Scientist: The target is a glutaredoxin family protein from Catalimonadaceae: MVDSNKESETAEASQDTQKSILVYGSDECSHCVNFKKKLDSAGYTYTFYDVDKDQSYADQMLLKLQQVGFRGNISLPVVVLEDDIKVGASFDEIESLL

The starting nanobody, numbered sequentially rather than by an antibody scheme, is: QVQLQESGGGLVQAGGSLRLSCAASGSIRIIYTMDWDRQAPGKQRELVATIFFGGGPLYADSVKGRFTISRDNAKNTVYLQMNSLKPEDTAVYYCNAYDDGGSDTLGQYWGQGTQVTVSS

Here is the predicted structure of the unmutated complex.
Amino acid sequence: MVDSNKESETAEASQDTQKSILVYGSDECSHCVNFKKKLDSAGYTYTFYDVDKDQSYADQMLLKLQQVGFRGNISLPVVVLEDDIKVGASFDEIESLL
Amino acid sequence: QVQLQESGGGLVQAGGSLRLSCAASGSIRIIYTMDWDRQAPGKQRELVATIFFGGGPLYADSVKGRFTISRDNAKNTVYLQMNSLKPEDTAVYYCNAYDDGGSDTLGQYWGQGTQVTVSS
Repeated sequence: MVDSNKESETAEASQDTQKSILVYGSDECSHCVNFKKKLDSAGYTYTFYDVDKDQSYADQMLLKLQQVGFRGNISLPVVVLEDDIKVGASFDEIESLL
Repeated sequence: QVQLQESGGGLVQAGGSLRLSCAASGSIRIIYTMDWDRQAPGKQRELVATIFFGGGPLYADSVKGRFTISRDNAKNTVYLQMNSLKPEDTAVYYCNAYDDGGSDTLGQYWGQGTQVTVSS
């Protein structure tokens, strides 16, 4: 299967959702590390942006939050789905939206 | 754990200029963004200008062309150059910043504010 053999698909993502999962977090954040492990174990595909290692990722996250009017402390991870942005996201919360 | 200190406020005649500074100190790791907000008496606090670490600036429409935000990352300081000041610019100006608040949080920190009064 050409689409099942592509290197870019590292996990079993549901074809019918086609939702991208963008995860802004940090490898120093235990909550973020646990969140990624749960996504990996469940076979979801996601993009991880480490905001501590590249400040352009922090700029992206902060612009998205400013655009939806978010103010206040930002708990990591911040997870962006097509229709939602979740601050301090839990795996169960994100999975319920997939 | 981050402290922000504004300076440079004062009384100025319409058409004049002021330069505000906001210096960050304390337990700082990385300052991601710094903003200036203002609050006039009886009004809601409003965003004036934002500068991101590698991007920006962004300005409220009411100050575009008159105000300039800049930052010195090595000094953890943001500046607001305010030119062509109008009486409606009269407000308490607050700087705020997002900083790495630890392992899993970015904290938003606020200064105590500096008064800008523009007389006609």

Colleague: All structures and binding effects here are computed, not measured.

Scientist: In the binder's CDR2, Phe53 rests against target Gln55, and its backbone hydrogen-bonds to Asp59. After Phe53 to His, how well does it bind?

Colleague: Probably about as well as before, so the starting design remains the incumbent. Histidine keeps both contacts, suggesting that either ring serves here.

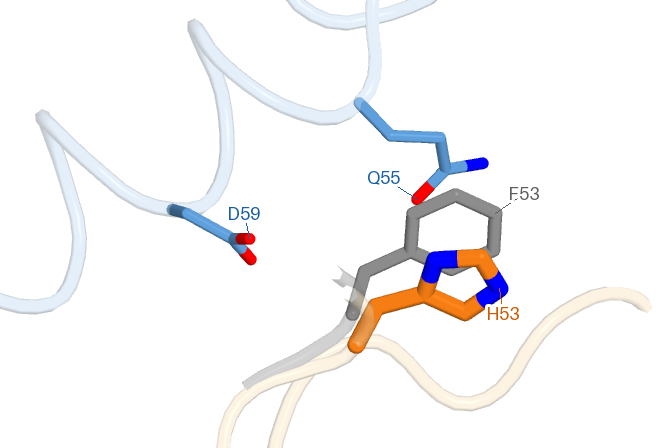
Phe53 to His, with the old side chain gray, the new one orange, and target Gln55 and Asp59 blue. Throughout, dashed lines are the polar contacts of just the one model drawn; the description keeps to bonds found in a majority of the models.

Scientist: CDR1's Ile30 grazes target Gln55, while CDR3's Asp104 touches target Cys29 and shares a backbone hydrogen bond with Leu76. Does combining Ile30 to Ser with Asp104 to Leu hurt binding?

Colleague: Yes, predicted binding suffers badly. No reliable bound arrangement emerges, so contacts can't explain the loss, and neither change can be blamed alone.

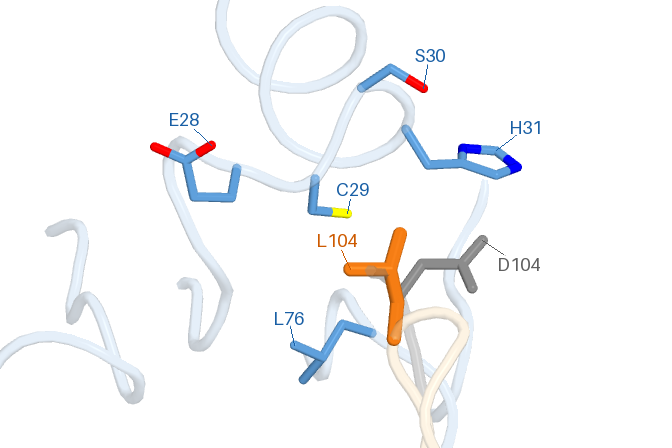
Asp104 to Leu, with target Glu28, Cys29, Ser30, His31 and Leu76.

Scientist: Ser103 in CDR3 just reaches target Glu28 and Cys29. Imagine a variant differing only by Ser103 to Ala. How would its affinity compare?

Colleague: It's expected to be roughly unchanged, so serine stays. Alanine settles against Glu28, while binder Leu106 trades target Leu76 for Met61 and Leu62. The serine hydroxyl seems dispensable.

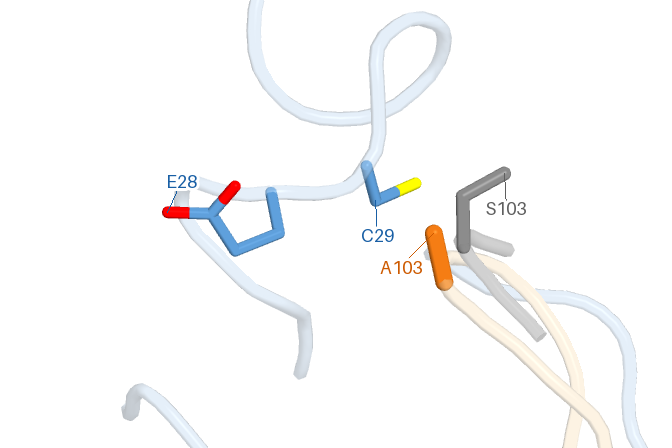
Ser103 to Ala, beside target Glu28 and Cys29.

Scientist: CDR3's Asp100 sits near another negative charge, target Asp52. Is binding preserved with Asp100 to Arg?

Colleague: Preserved and greatly improved, by prediction, making this the incumbent. Arginine lies against Asp52, forms a salt bridge with it and hydrogen-bonds to target Ser26. Binder Leu106 also gains contact with target Met61. Turning repulsion into attraction probably accounts for the gain.

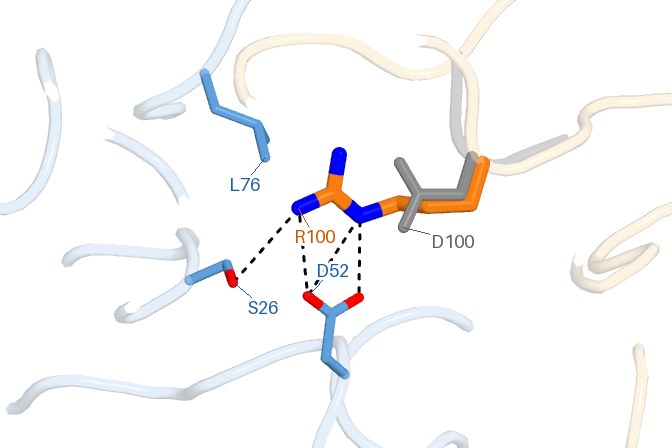
Asp100 to Arg, with target Ser26, Asp52 and Leu76.

Scientist: Thr105 in CDR3 skims target Ile74, Ser75 and Leu76. After Thr105 to Ser, how well does the nanobody bind?

Colleague: Probably much as before, and threonine stays. Serine makes the same faint contacts, so threonine's extra methyl group appears to add little.

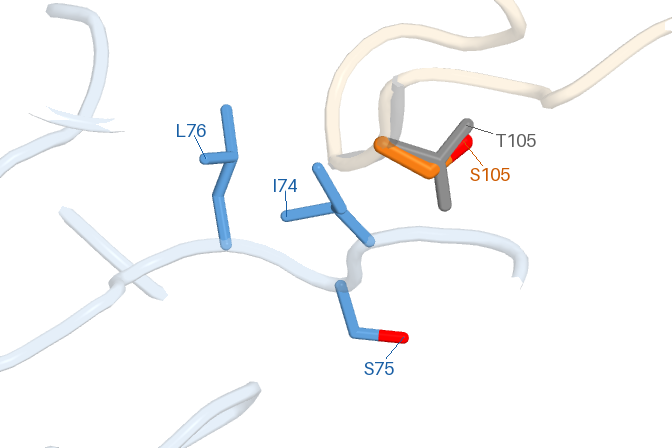
Thr105 to Ser, alongside target Ile74, Ser75 and Leu76.

Scientist: CDR3's Leu106 touches target Met61, Ile74 and Leu76, pairing backbones with Ile74. Binder Gln108 lies against target Gly72 and hydrogen-bonds to its backbone, while its own backbone bonds to Asn73. Before I order Leu106 to Ile with Gln108 to Glu, do they hurt binding?

Colleague: No, they're predicted to help, and both join the incumbent. Ile106 keeps only the Ile74 contacts. Glu108 retains glutamine's contacts and adds a salt bridge to target Arg71. In CDR2, Gly55 gains a backbone bond to target Asp59, Phe53 loses its contacts, and Thr50 sits less snugly against target Gln66. The new charge pair is a plausible cause, but neither change is tried alone.

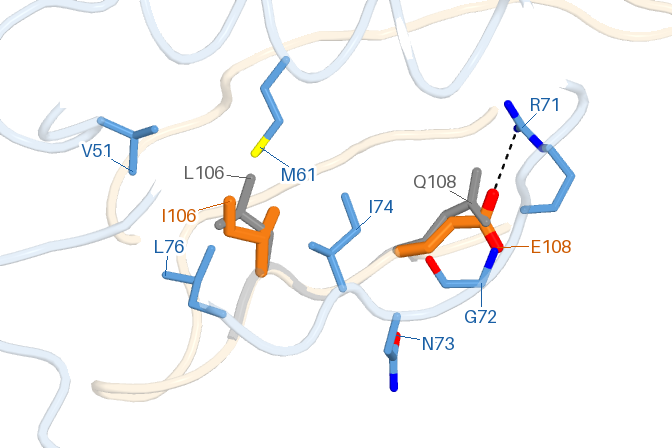
Leu106 to Ile and Gln108 to Glu, with target Met61, Arg71, Gly72, Asn73, Ile74 and Leu76.

Scientist: Binder Ser103 now brushes target Glu28, Cys29 and Leu76. With only Ser103 to Tyr, how would affinity compare?

Colleague: Modelled affinity is comparable, and the incumbent stands. Tyrosine leans on Glu28, so there seems to be room for a ring but little reward.

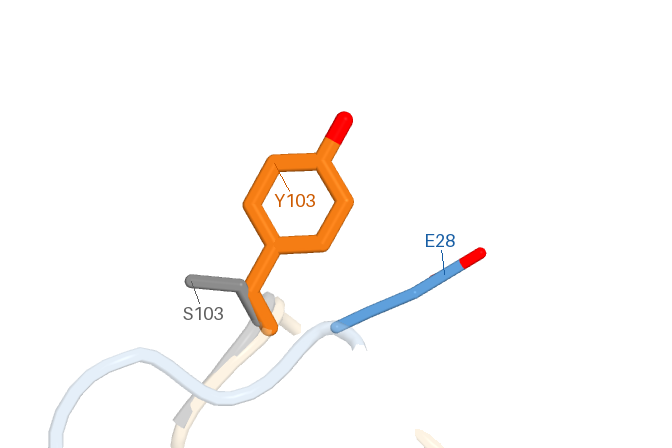
Ser103 to Tyr, beside target Glu28.

Scientist: Tyr98 in CDR3 contacts target Leu62 and Ile74 and hydrogen-bonds to the Gly72 backbone. Is binding preserved with Tyr98 to Lys?

Colleague: Yes, essentially preserved in the prediction, though tyrosine stays. Lysine loses the hydrogen bond but still touches both hydrophobic residues, its carbon chain perhaps standing in for the ring.

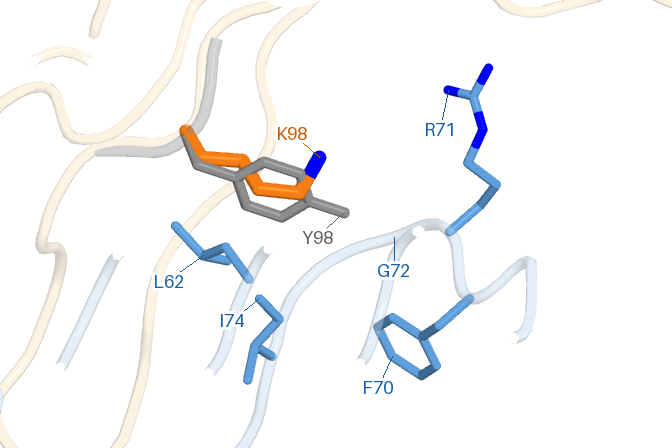
Tyr98 to Lys, with target Leu62, Gly72 and Ile74.

Scientist: Binder Asp104 touches target Cys29 and now hydrogen-bonds to the backbones of both Ser30 and Leu76. After Asp104 to Pro, how well does the design bind?

Colleague: Probably less well, so aspartate stays. Proline keeps only the Leu76 bond, and binder Arg100 loses target Ser26. Gains elsewhere, including a salt bridge from binder Arg29 to target Asp52, don't compensate. Proline's rigidity may keep the loop from settling against Cys29.

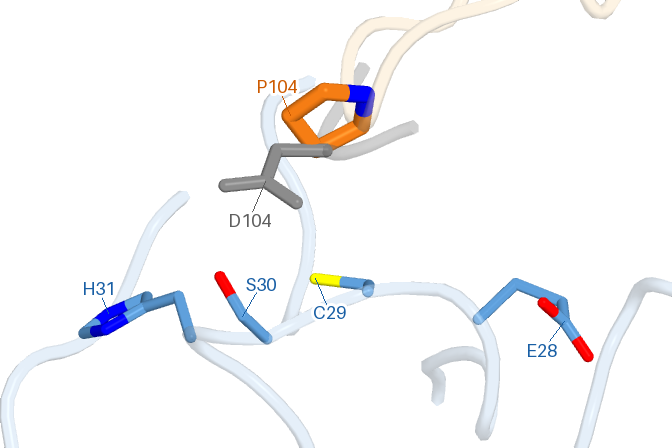
Asp104 to Pro, with target Glu28, Cys29, Ser30 and His31.

Scientist: The backbone of CDR2's Gly55 hydrogen-bonds to target Asp59. Does Gly55 to Glu hurt binding?

Colleague: No, it's computed to be essentially neutral, and isn't kept. Glutamate retains the bond and rests against Asp59, while binder Phe53 regains its contacts. Those additions may offset bringing like charges together.

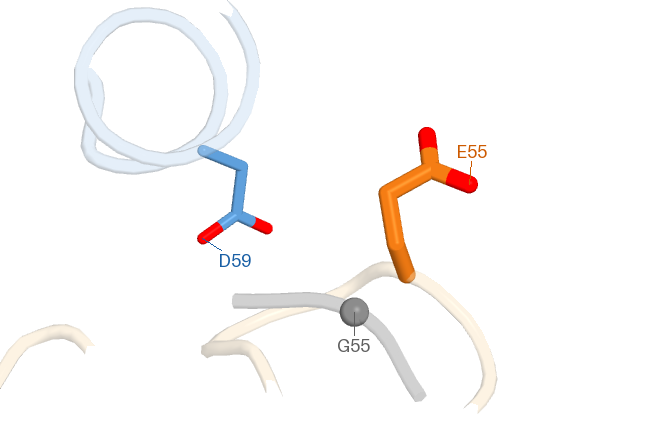
Gly55 to Glu, beside target Asp59.

Scientist: Back at binder Ser103, with its glancing contacts to target Glu28, Cys29 and Leu76, how would Ser103 to His compare?

Colleague: Predicted affinity is roughly unchanged, so the incumbent holds. Histidine meets Glu28 just as alanine and tyrosine do, suggesting a position largely indifferent to size.

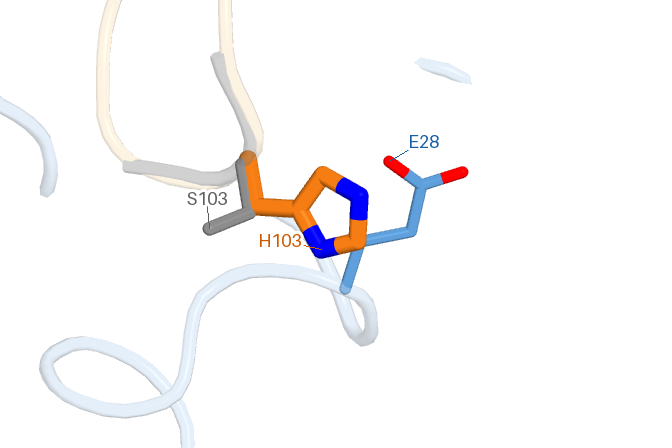
Ser103 to His, beside target Glu28.

Scientist: Ile31 in CDR1 hardly reaches target Gln55. Is binding preserved with Ile31 to Thr?

Colleague: No, it's predicted to fall, and isoleucine stays. Threonine makes the same marginal contact, while binder Phe53 regains its contacts and Gly55 loses its bond to target Asp59. These shifts don't clearly explain the loss.

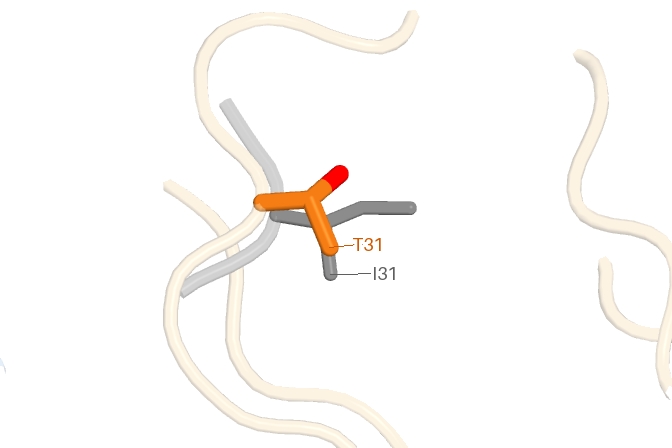
Ile31 to Thr, with no target residue close enough to be drawn.

Scientist: CDR2's Gly54 lightly touches target Gln55 and Asp59. After Gly54 to Pro, how well does the nanobody bind?

Colleague: Probably less well, so glycine remains. Proline does fit against target Gln55 and Ser56, and binder Phe53 recovers its contacts. The cost may lie in the backbone, since proline forbids many shapes that glycine allows.

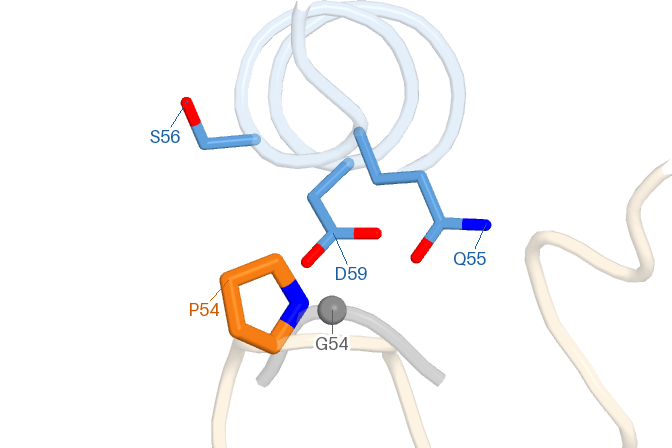
Gly54 to Pro, with target Gln55, Ser56 and Asp59.

Scientist: Phe52 in CDR2 lies across Asp59, Leu62 and Leu63 on a target helix. Before I order Phe52 to Leu, does it hurt binding?

Colleague: No, it's expected to be neutral, and the incumbent stands. Leucine touches only Asp59, and binder Gly55 loses its bond there. However, binder Arg29 bridges to target Asp52 and binder Phe53 regains its contacts, which may compensate.

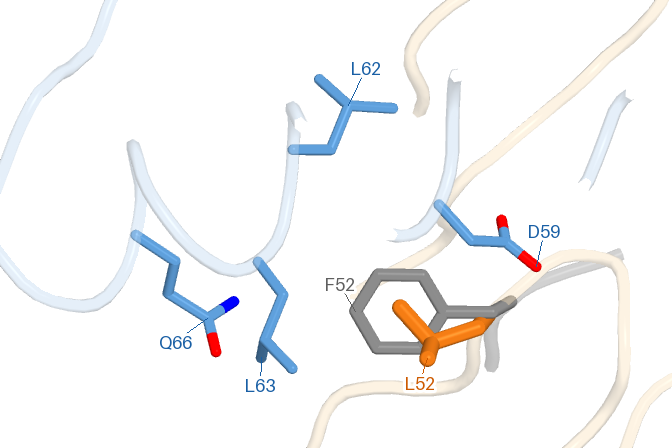
Phe52 to Leu, with target Asp59, Leu62, Leu63 and Gln66.

Scientist: Binder Ile106 sits against target Ile74, their backbones hydrogen-bonded. Imagine only Ile106 to Trp. How would affinity compare?

Colleague: It's predicted to be far lower, so isoleucine stays. Tryptophan keeps those contacts and also reaches target Val51, Ala58, Met61, Leu62 and Leu76. Yet despite some CDR2 gains, binder Arg29, Gly55 and Arg100 lose their polar links to target Glu28, Asp59 and Ser26, respectively. The bulky ring may force the binder to sit differently, so touching more needn't mean fitting better.

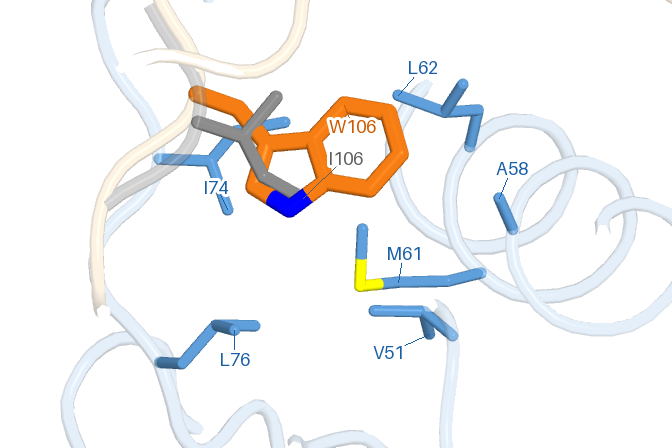
Ile106 to Trp, among target Val51, Ala58, Met61, Leu62, Ile74 and Leu76.

Scientist: Returning to binder Phe52, against target Asp59, Leu62 and Leu63, is binding preserved with Phe52 to Arg?

Colleague: No, modelled binding drops sharply, and phenylalanine stays. Arginine touches only Asp59, and binder Thr50 loses its hydrogen bond to target Gln66. Leucine gives up the same hydrophobic contacts harmlessly, so the likelier problems are that lost bond or a charge beside a greasy patch.

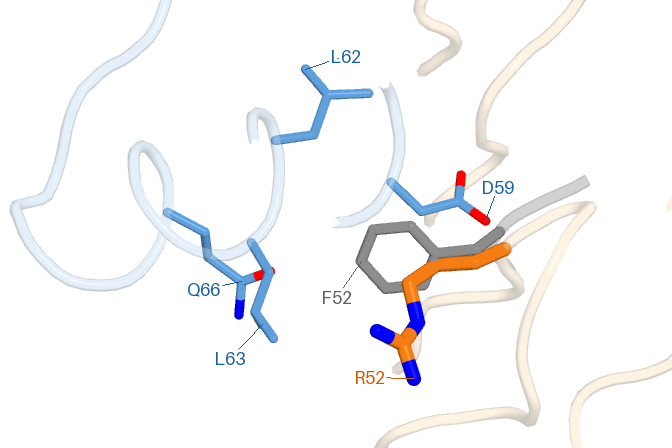
Phe52 to Arg, with target Asp59, Leu62, Leu63 and Gln66.

Scientist: Binder Tyr98 still touches target Leu62 and Ile74 and bonds to Gly72. After Tyr98 to Phe, how well does it bind?

Colleague: Probably less well, so tyrosine remains. Phenylalanine keeps the hydrophobic contacts without the hydrogen bond. Lysine also lacks that bond, so its loss can't be the whole explanation. Perhaps this site prefers a side chain with a polar tip.

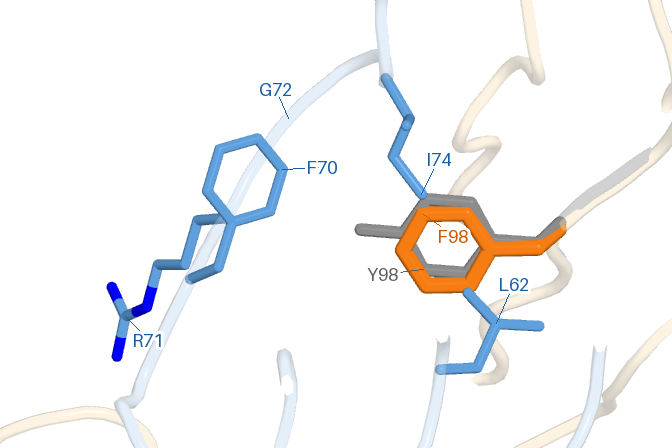
Tyr98 to Phe, with target Leu62, Gly72 and Ile74.

Scientist: CDR1's Tyr32 hydrogen-bonds to target Asp52 and rests on Gln55, Ala58 and Leu62. Does Tyr32 to Leu hurt binding?

Colleague: No, it's predicted to help, and this becomes the incumbent. Leucine keeps only Ala58 and Leu62. Binder Arg29 gains a salt bridge to target Asp52, and binder Thr50 and Phe53 settle against target Gln66 and Gln55, although binder Arg100 loses target Ser26. A smaller hydrophobic residue may suit the helix while freeing Asp52 for a charged partner.

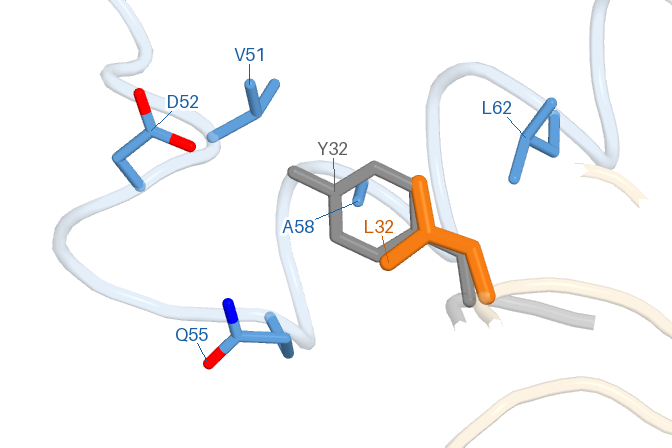
Tyr32 to Leu, with target Asp52, Gln55, Ala58 and Leu62.

Scientist: Binder Gly54 now bonds through its backbone to target Asp59, and binder Asp104 still engages target Cys29, Ser30 and Leu76. How would affinity compare with both Gly54 to Leu and Asp104 to Phe?

Colleague: Computed affinity is comparable, so neither is kept. Leu54 retains the Asp59 bond and touches target Ser56. Phe104 loses the Ser30 bond but keeps Cys29 and Leu76 and reaches target His31. Both sites seem to accept bulk, though opposing effects could be cancelling.

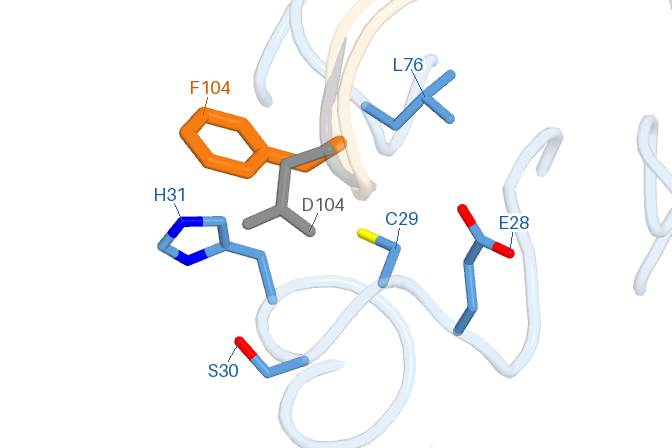
Asp104 to Phe, with target Cys29, Ser30, His31 and Leu76.

Scientist: Which design comes out best overall?

Colleague: The one carrying Tyr32 to Leu, Asp100 to Arg, Leu106 to Ile and Gln108 to Glu. It's predicted to bind far better than the start, with a confidently modelled interface: QVQLQESGGGLVQAGGSLRLSCAASGSIRIILTMDWDRQAPGKQRELVATIFFGGGPLYADSVKGRFTISRDNAKNTVYLQMNSLKPEDTAVYYCNAYDRGGSDTIGEYWGQGTQVTVSS

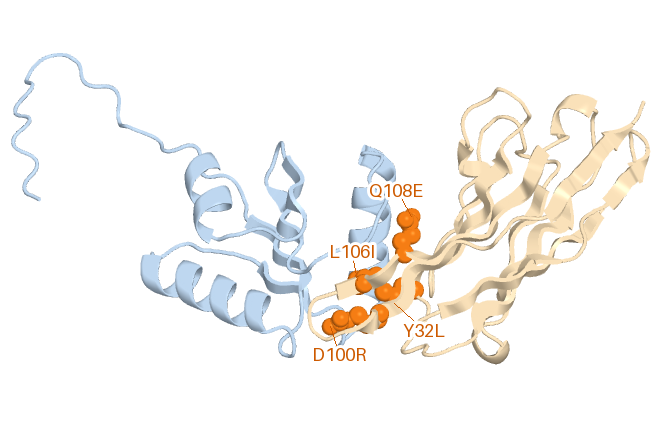
The final complex, with the target pale blue, the binder pale orange, and side chains that differ from the start as orange spheres.

Scientist: So what does this target want from a binder?

Colleague: The predictions favor complementary charges around a modest hydrophobic patch. Target Glu28 and Asp52 pair with binder Arg29 and Arg100, the latter giving the clearest single gain. Target Arg71 pairs with binder Asp35 and Glu108.

The target helix around Leu62 suits leucine at binder position 32, phenylalanine or leucine at 52, and a carbon-rich side chain with a polar tip, tyrosine or lysine, at 98. Binder positions 104 and 106 pair backbones with target Leu76 and Ile74, and a medium aliphatic side chain suits 106. Position 31 favors isoleucine over threonine for unclear reasons, while 53, 55, 103 and 105 tolerate the changes tried.

The predictions argue against aspartate at binder position 100, arginine at 52, tryptophan at 106, phenylalanine at 98, proline at 54 or 104, and serine at 30 combined with leucine at 104.